What a nanobody needs to grip Elongin-B: one computed design, variant by variant

The target is Elongin-B from Theria, the mammalian group that includes marsupials and placentals; the sequence used may be only one domain of it. Elongin-B is best known as the partner of Elongin-C in a complex that serves as an adaptor in ubiquitin ligases.

Target sequence (Elongin-B): MDVFLLIRRGKTTIFADAKESSTVFELKLIIQGILKRPPDEQQLYKDDHLLDDSKTLGECGFTSQMALPQAPGIVGLAFREDEAFEDV

The binder is a nanobody, a single antibody domain that usually holds its target through three loops, CDR1, CDR2 and CDR3, with some help from the framework between them. Numbering runs straight along each chain shown, so it won't match standard antibody schemes.

Starting nanobody: QVQLQESGGGLVQAGGSLRLSCAASGSVSSDDLMGWYRQAPGKQREFVAISVGDLILIAGSVKGRFTISRDNAKNTVYLQMNSLEPEDTAVYYCNVMVGYRTYWGQGTQVTVSA

Co-folded model of the target and the binder:
């Protein structure tokens, strides 16, 4: 089942789709293809909560019922140089 | 930090109109996401509309009846709700995203009677 996401970093906005069963890490690979930054330089957020690479998008609350093309799930993105990027 | 104040909710008969307002304190630009979600009793919070830069998205269930607009000088987002139906009854929440940070209002009740 597909989920549709609006990904925000500062003023940058990306619209992307992925599988509900895809992991956060796999979403970072999609973002790498678009923005040319590797997953270890990315952190993804939902509602200010850092998302775990091993969780599925569905486990993070992005379900195909809630993340639709006209009503996408909202994902925050930080790159390593951003102030919000946490050392983990 | 951003604080949000919603207003404009209330009781209205079916077919009526309401205009919701949400004023944001702090620095919010036209490039920041502002939007509206709603939650009916016993249901999950659902998307209504967002405005970010030149992009406007509106949920299909309210398209043609609801309109989102914003006044960037006042850091205020509006939801014009026309042709209201009992199924639109919910608590409406203002949402603002600045960078990766997400802010939610406390919600305003909209009740549509038959």
């Amino acid at each position: 089942m597909d989920v549709f996401l609006l990904i925000r970093r500062g003023k940058t906005t990306i619209f992307a789709d992925a599988k509900e069963s895809s992991t956060v890490f796999e979403l970072k690979l999609i973002i790498q293809g678009i923005l040319k930054r590797p997953p270890d330089e990315q952190q993804l957020y939902k509602d200010d909560h850092l998302l775990d690479d091993s969780k599925t998008l569905g486990e993070c609350g992005f379900t195909s019922q809630m993340a639709l093309p006209q009503a996408p799930g909202i994902v925050g993105l930080a790159f390593r140089e951003d102030e919000a990027f946490e050392d983990v | 930090q951003v604080q949000l104040q919603e207003s404009g909710g209330g009781l209205v008969q079916a077919g009526g109109s309401l205009r919701l307002s949400c004023a944001a304190s702090g620095s919010v630009s036209s490039d920041d996401l502002m939007g509206w979600y709603r939650q009916a009793p016993g249901k999950q919070r659902e998307f209504v509309a967002i405005s970010v830069g030149d992009l406007i998205l509106i949920a299909g269930s309210v398209k043609g009846r609801f309109t989102i607009s914003r006044d960037n000088a006042k850091n205020t987002v509006y939801l014009q709700m026309n042709s209201l139906e009992p199924e639109d009854t919910a608590v409406y929440y203002c949402n603002v995203m600045v960078g990766y940070r997400t802010y939610w209002g406390q919600g305003t009740q909209v009740t549509v009677s038959a």

The site on Elongin-B mixes greasy strand residues (Leu6, Phe15, Ile74, Val75, Leu77, Ala78) with charged ones: Arg8 and Lys11 on one side, Asp47, Asp48 and Glu86 on another. In the starting model, binder Asp31 in CDR1 formed a salt bridge with target Lys11, and its backbone hydrogen-bonded to Arg8. Binder Leu33 sat against Ile74, Leu57 in CDR2 against Pro72, and Met97 in CDR3 against Arg8 and Ile74. Binder Tyr100 lay on Tyr45 and Ala84, while the backbone of Thr102 hydrogen-bonded to Asp48.

All the structures and effects below are computed: each effect comes from how a structure prediction model scored the interface, and none has been tested in the lab. Each variant is compared with the baseline, meaning the best design up to that point, and replaces it only if it is predicted to do better.

The first variant combined I58V in CDR2 with M97F in CDR3. Computed binding went down, so the baseline kept Ile58 and Met97. Ile58 had only grazed target Gln70, whereas Met97 rested on Arg8 and Ile74. The model found no trustworthy placement for the variant, so its new contacts can't be read. A rigid aromatic ring may suit the Met97 spot less well than a flexible chain, but the two substitutions weren't separated.

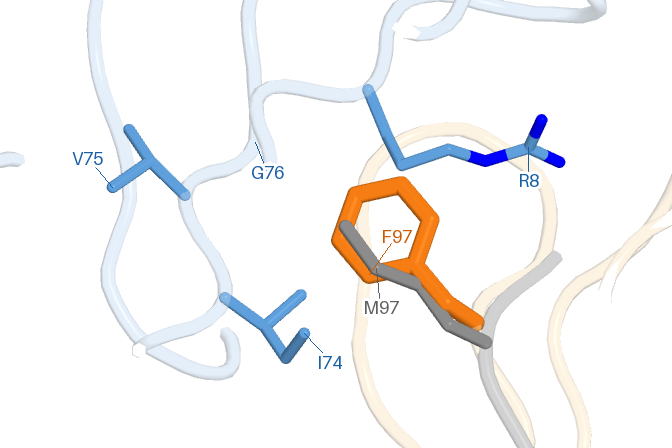
Close-up of M97F near target residues Arg8, Ile74, Val75 and Gly76, with the old side chain gray, the new one orange and the target's residues blue. In every panel, a dashed line is a polar contact in that particular model; the text counts only contacts that most of the models share.

Next came L33M in CDR1. It was predicted to be damaging, and Leu33 stayed. Leucine had been lying against target Ile74, a greasy pairing. Methionine is also nonpolar, so polarity doesn't explain the loss; its longer, floppier chain might fit less neatly, though the variant's position was too uncertain to check.

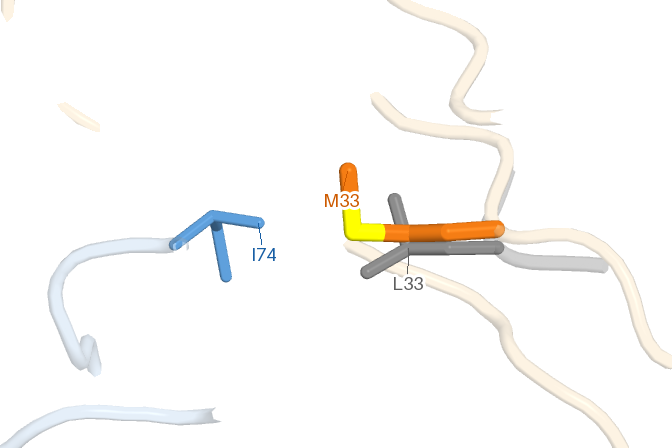
Close-up of L33M near target residue Ile74.

The G99P variant changed a CDR3 glycine. It was predicted to diminish binding, and the baseline kept Gly99. That glycine made only light contact with target Arg8 and Gly10. Proline adds bulk where there was no side chain at all, which probably disturbed a tight spot, but the model gave no reliable new pose to confirm it.

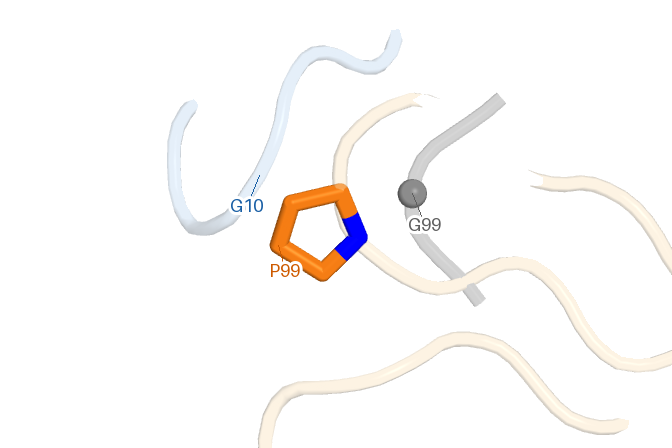
Close-up of G99P near target residue Gly10.

Another variant paired I50V in CDR2 with M97I in CDR3. Computed binding fell again, and neither substitution was kept. Ile50 had lightly touched target Leu6 and Ile74, and Met97 had its footing on Arg8 and Ile74. Both replacements stay greasy but are shorter or stiffer, so reach may have been lost. With the two made together and the pose unclear, neither can be blamed on its own.

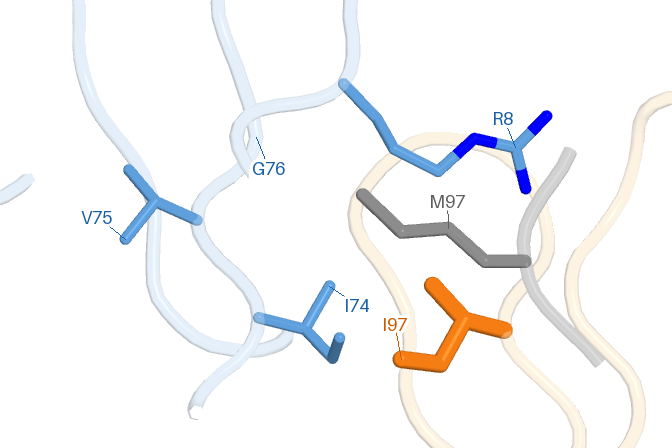
Close-up of M97I near target residues Arg8, Ile74, Val75 and Gly76.

D31N in CDR1 was then combined with G99K in CDR3. The result was a predicted loss, leaving Asp31 and Gly99 in place. Asparagine is close to aspartate in size but has no negative charge, so it can't form the salt bridge that Asp31 made with target Lys11. Lysine at 99 also put a long, positive chain close to target Arg8. Either change could have hurt, and the model did not place the variant with confidence.

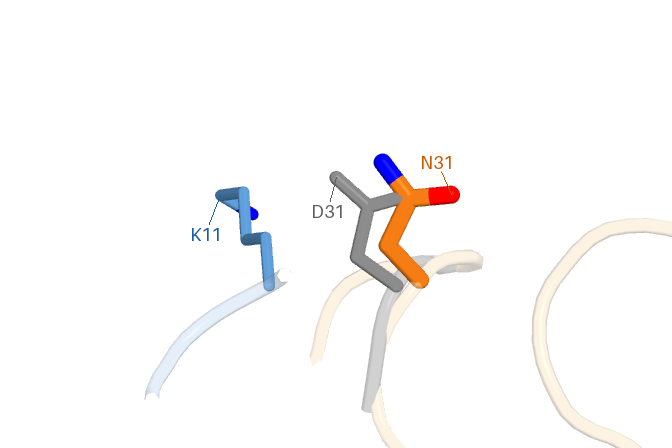
Close-up of D31N near target residue Lys11.

G99V and R101T, both in CDR3, were tried together. This pair was also predicted to be damaging, and the baseline didn't change. Gly99 had brushed Arg8 and Gly10, while Arg101 had only a light touch on target Asp48. Valine again put bulk at position 99, and threonine took away a positive charge near an acidic residue. Those are plausible reasons, but they can't be told apart here, and no dependable pose came out.

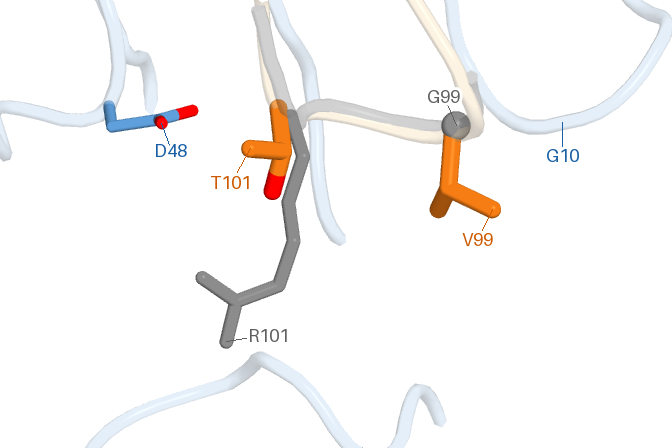
Close-up of G99V and R101T, with the variant laid onto the earlier design's pose, near target residues Gly10 and Asp48.

The T102R variant sat further along CDR3. Computed binding went down, and Thr102 was retained. Its backbone had been hydrogen-bonding to target Asp48. An arginine near acidic residues sounds attractive on charge alone, yet the prediction went the other way. The larger side chain may simply have been too big for the space, although the variant's contacts couldn't be resolved.

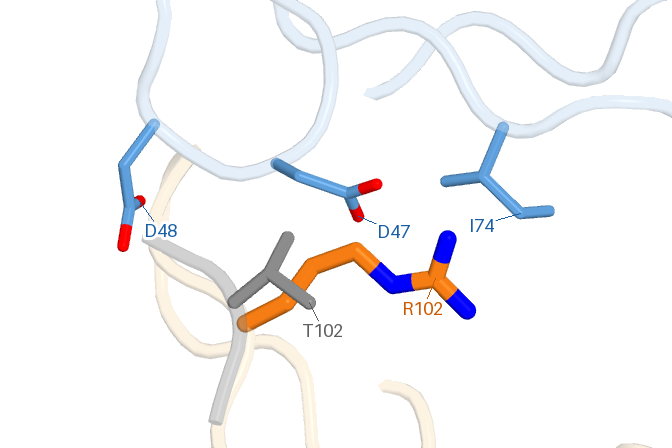
Close-up of T102R near target residues Asp47, Asp48 and Ile74.

M97D and Y100E put two acids into CDR3. The pair was predicted to diminish binding, so Met97 and Tyr100 remained. Met97 had been against Arg8 and Ile74, and Tyr100 against Tyr45 and Ala84. Negative charge is a poor match for greasy Ile74 and Ala84, and Asp48 and Glu86 are also close to this end of the loop. The contribution of each acid is unknown, and the pose was not reliable.

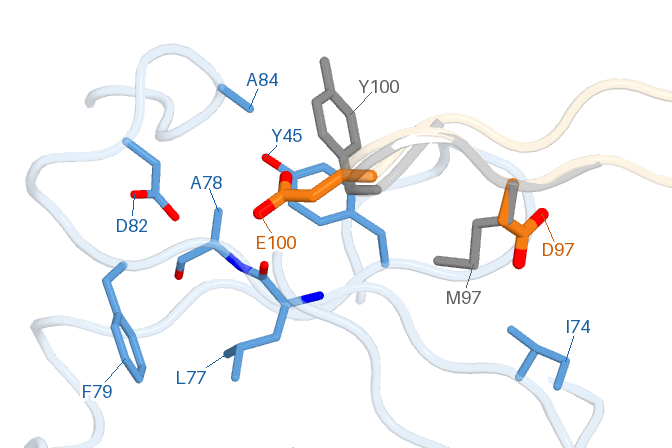
Close-up of Y100E and M97D, with the variant laid onto the earlier design's pose, near target residues Tyr45, Ile74, Leu77, Ala78, Phe79, Asp82 and Ala84.

I50L in CDR2 was tested alone. It was predicted to be advantageous, and Leu50 joined the baseline. The contacts don't show why: leucine touched Leu6 and Ile74 as lightly as isoleucine had. The two side chains are the same size and equally greasy, differing only in where they branch, so a subtle difference in fit is the most that can be suggested.

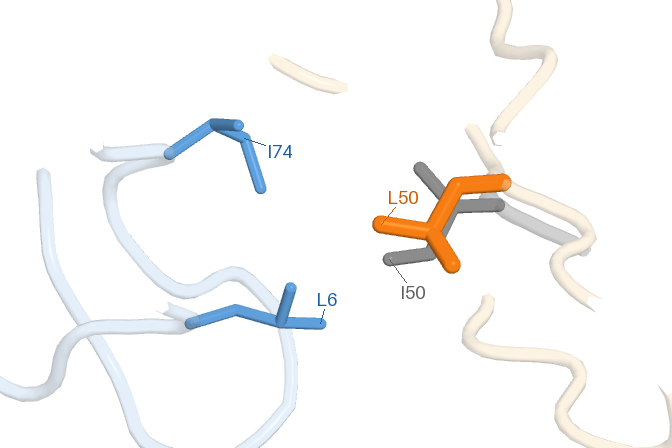
Close-up of I50L near target residues Leu6 and Ile74.

Built on that baseline, the next variant joined I58F in CDR2 with Y100R in CDR3. Computed binding went up, and both substitutions were carried forward. Phe58 grazed Gln70 just as Ile58 had. At position 100 the change was much bigger: tyrosine had been resting on Ala84 alone, while arginine reached Tyr45, Gly76, Ala84 and Glu86, formed salt bridges with Asp48 and Glu86, and hydrogen-bonded to the backbone of Ala84. Opposite charges probably helped, but the share owed to Phe58 was never isolated.

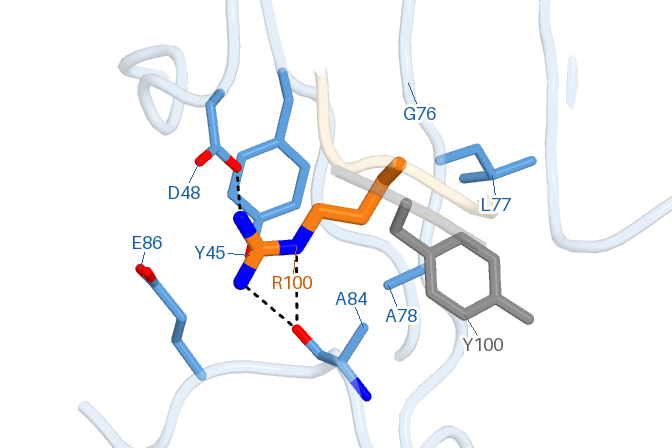
Close-up of Y100R near target residues Tyr45, Asp48, Gly76, Leu77, Ala78, Ala84 and Glu86.

L57I was a like-for-like swap in CDR2. It brought a large predicted loss, so Leu57 stayed. On contacts alone this is puzzling. Leucine sat against Pro72, whereas isoleucine touched Phe15 and Gln70 as well; Phe47 also gained contact with Gln70, and Leu50 with Leu6. The contacts don't explain the result, which is a useful reminder that more touching isn't always predicted to mean tighter binding.

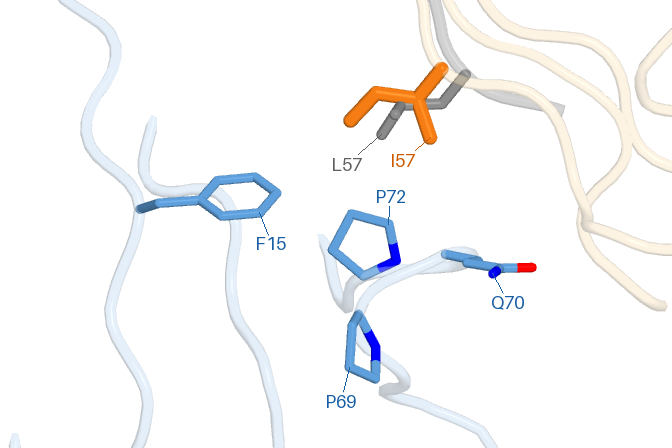
Close-up of L57I near target residues Phe15, Pro69, Gln70 and Pro72.

T102R came up again, this time on the updated baseline. Computed binding dropped sharply, and Thr102 was kept. Threonine was now lying against target Asp47. As before, a positive charge near the aspartates didn't rescue the variant, and the size of arginine remains the simplest suspect. The model again offered no confident position for it.

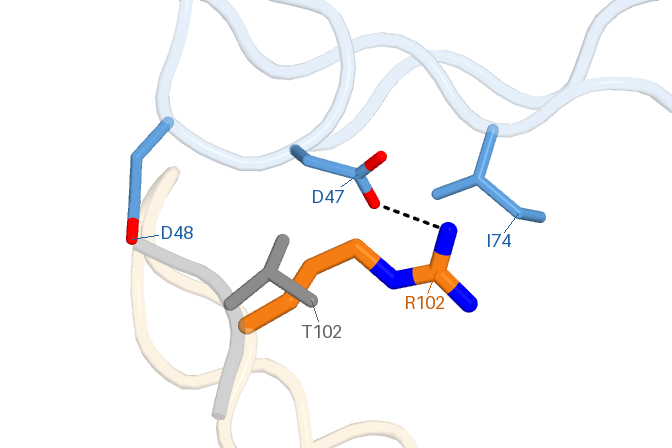
Close-up of T102R near target residues Asp47, Asp48 and Ile74.

M97F was next paired with R100Y, which put tyrosine back at position 100. The pair was predicted to be severely damaging, and Met97 and Arg100 held their places. Tyrosine can't form the salt bridges Arg100 had made with Asp48 and Glu86, and Met97 gave up its flexible chain for a ring. Both may have contributed, but the variant's pose was uncertain and the two effects can't be split.

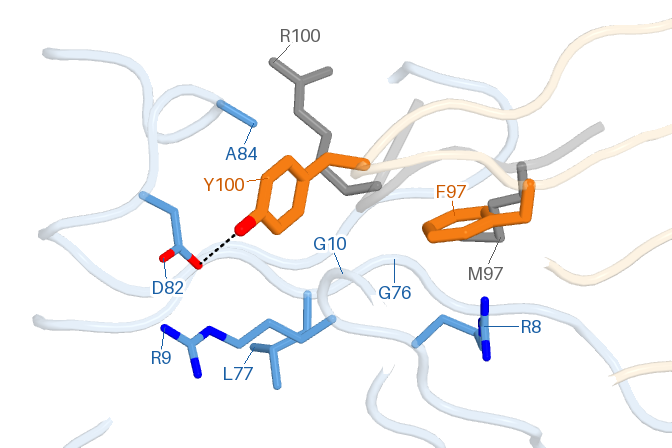
Close-up of R100Y and M97F near target residues Arg8, Arg9, Gly10, Gly76, Leu77, Asp82 and Ala84.

R100P then replaced that arginine with a small, rigid, uncharged residue. It was predicted to boost binding by a wide margin, and Pro100 entered the baseline. The salt bridges and hydrogen bond made by Arg100 disappeared. In their place, proline lay against Tyr45, Gly76, Leu77, Ala78 and Ala84, a largely nonpolar patch that suits a compact greasy side chain. Neighboring Arg101 now rested on Tyr45 and formed a salt bridge with Glu86, so that charge pairing was kept from the next position along. Met97 moved from Ile74 to Gly76.

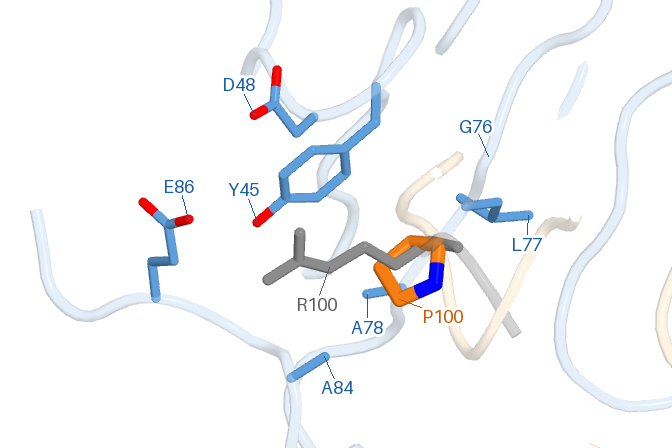
Close-up of R100P near target residues Tyr45, Asp48, Gly76, Leu77, Ala78, Ala84 and Glu86.

P100Y tested tyrosine at the same position on its own. Computed binding fell steeply, and Pro100 stayed. Tyrosine still met Tyr45, Gly76 and Ala84 but lost Leu77 and Ala78. Arg101 let go of both Tyr45 and Glu86, and the backbone hydrogen bond between Thr102 and Asp47 was lost; Met97 regaining Ile74 didn't make up for it. The bulkier ring probably fits this patch less well and costs its neighbors their contacts.

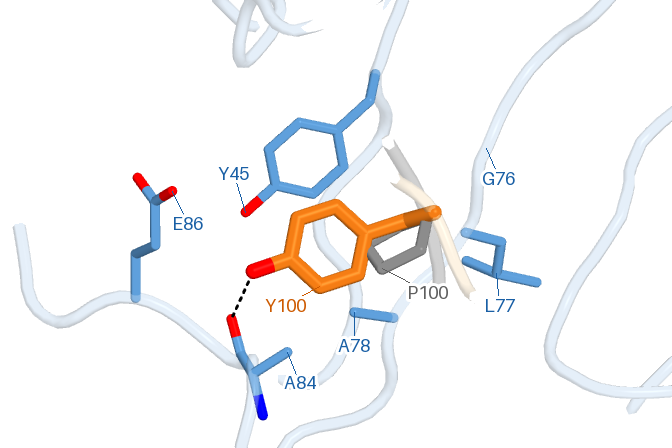
Close-up of P100Y near target residues Tyr45, Gly76, Leu77, Ala78, Ala84 and Glu86.

T102H put an aromatic ring at the end of CDR3. It carried a large predicted loss, and threonine was retained. Thr102 had been sitting against Asp47, with a hydrogen bond between the two backbones. Histidine, like arginine, is much larger than threonine, so crowding is again a reasonable guess, though no reliable pose was available to show it.

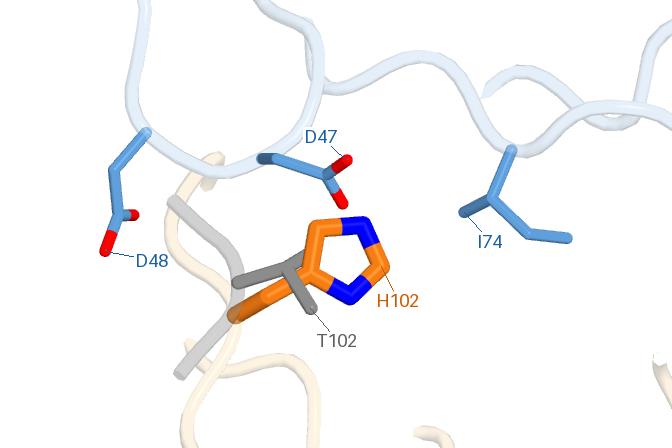
Close-up of T102H near target residues Asp47, Asp48 and Ile74.

The best design overall is therefore the baseline with Pro100, which differs from the starting nanobody by I50L, I58F and Y100P. It is predicted to bind far better than the start, and the model is confident about its interface.

Final nanobody: QVQLQESGGGLVQAGGSLRLSCAASGSVSSDDLMGWYRQAPGKQREFVALSVGDLILFAGSVKGRFTISRDNAKNTVYLQMNSLEPEDTAVYYCNVMVGPRTYWGQGTQVTVSA

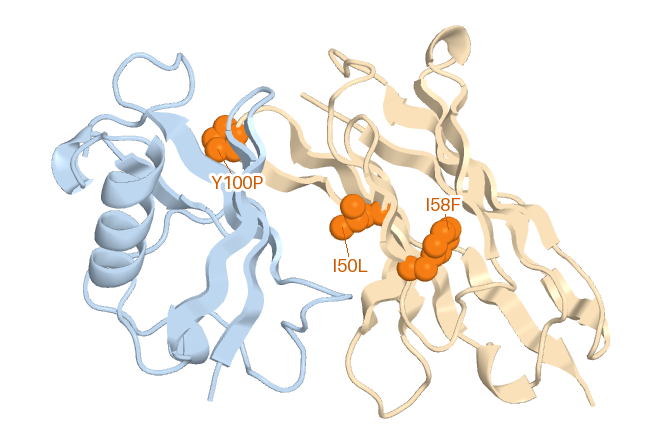
The whole final complex, with the target in pale blue, the binder in pale orange and the side chains that differ from the start shown as orange spheres.

So what does this face of Elongin-B want from a binder? CDR3 appears to matter most. At position 100 the predictions favor compact, greasy proline over the patch formed by Tyr45, Gly76, Leu77, Ala78 and Ala84. Arginine there was far worse than proline despite its salt bridges, and tyrosine was far worse too. Next to it, the model uses a positive side chain, Arg101, to pair with Glu86; its loss was only tried alongside a change at 99. Position 102 favors small threonine close to Asp47, and both larger, basic replacements did worse. Position 99 favors glycine: proline alone was damaging, and lysine and valine failed in combinations. Met97 is best left as a flexible, greasy chain, with the caution that it was never changed alone.

In CDR1, the predictions favor Leu33 against Leu6 and Ile74. A negative charge at 31 makes sense opposite Lys11, but the evidence comes from a paired variant. In CDR2, leucine is favored at both 50 and 57, for reasons the contacts don't settle, while the value of Phe58 remains unproven because it arrived together with a change at 100. The things to avoid are bulk at 99 and 102, acids at 97 and 100 (tested only as a pair), and the assumption that extra contacts or salt bridges will always improve predicted binding.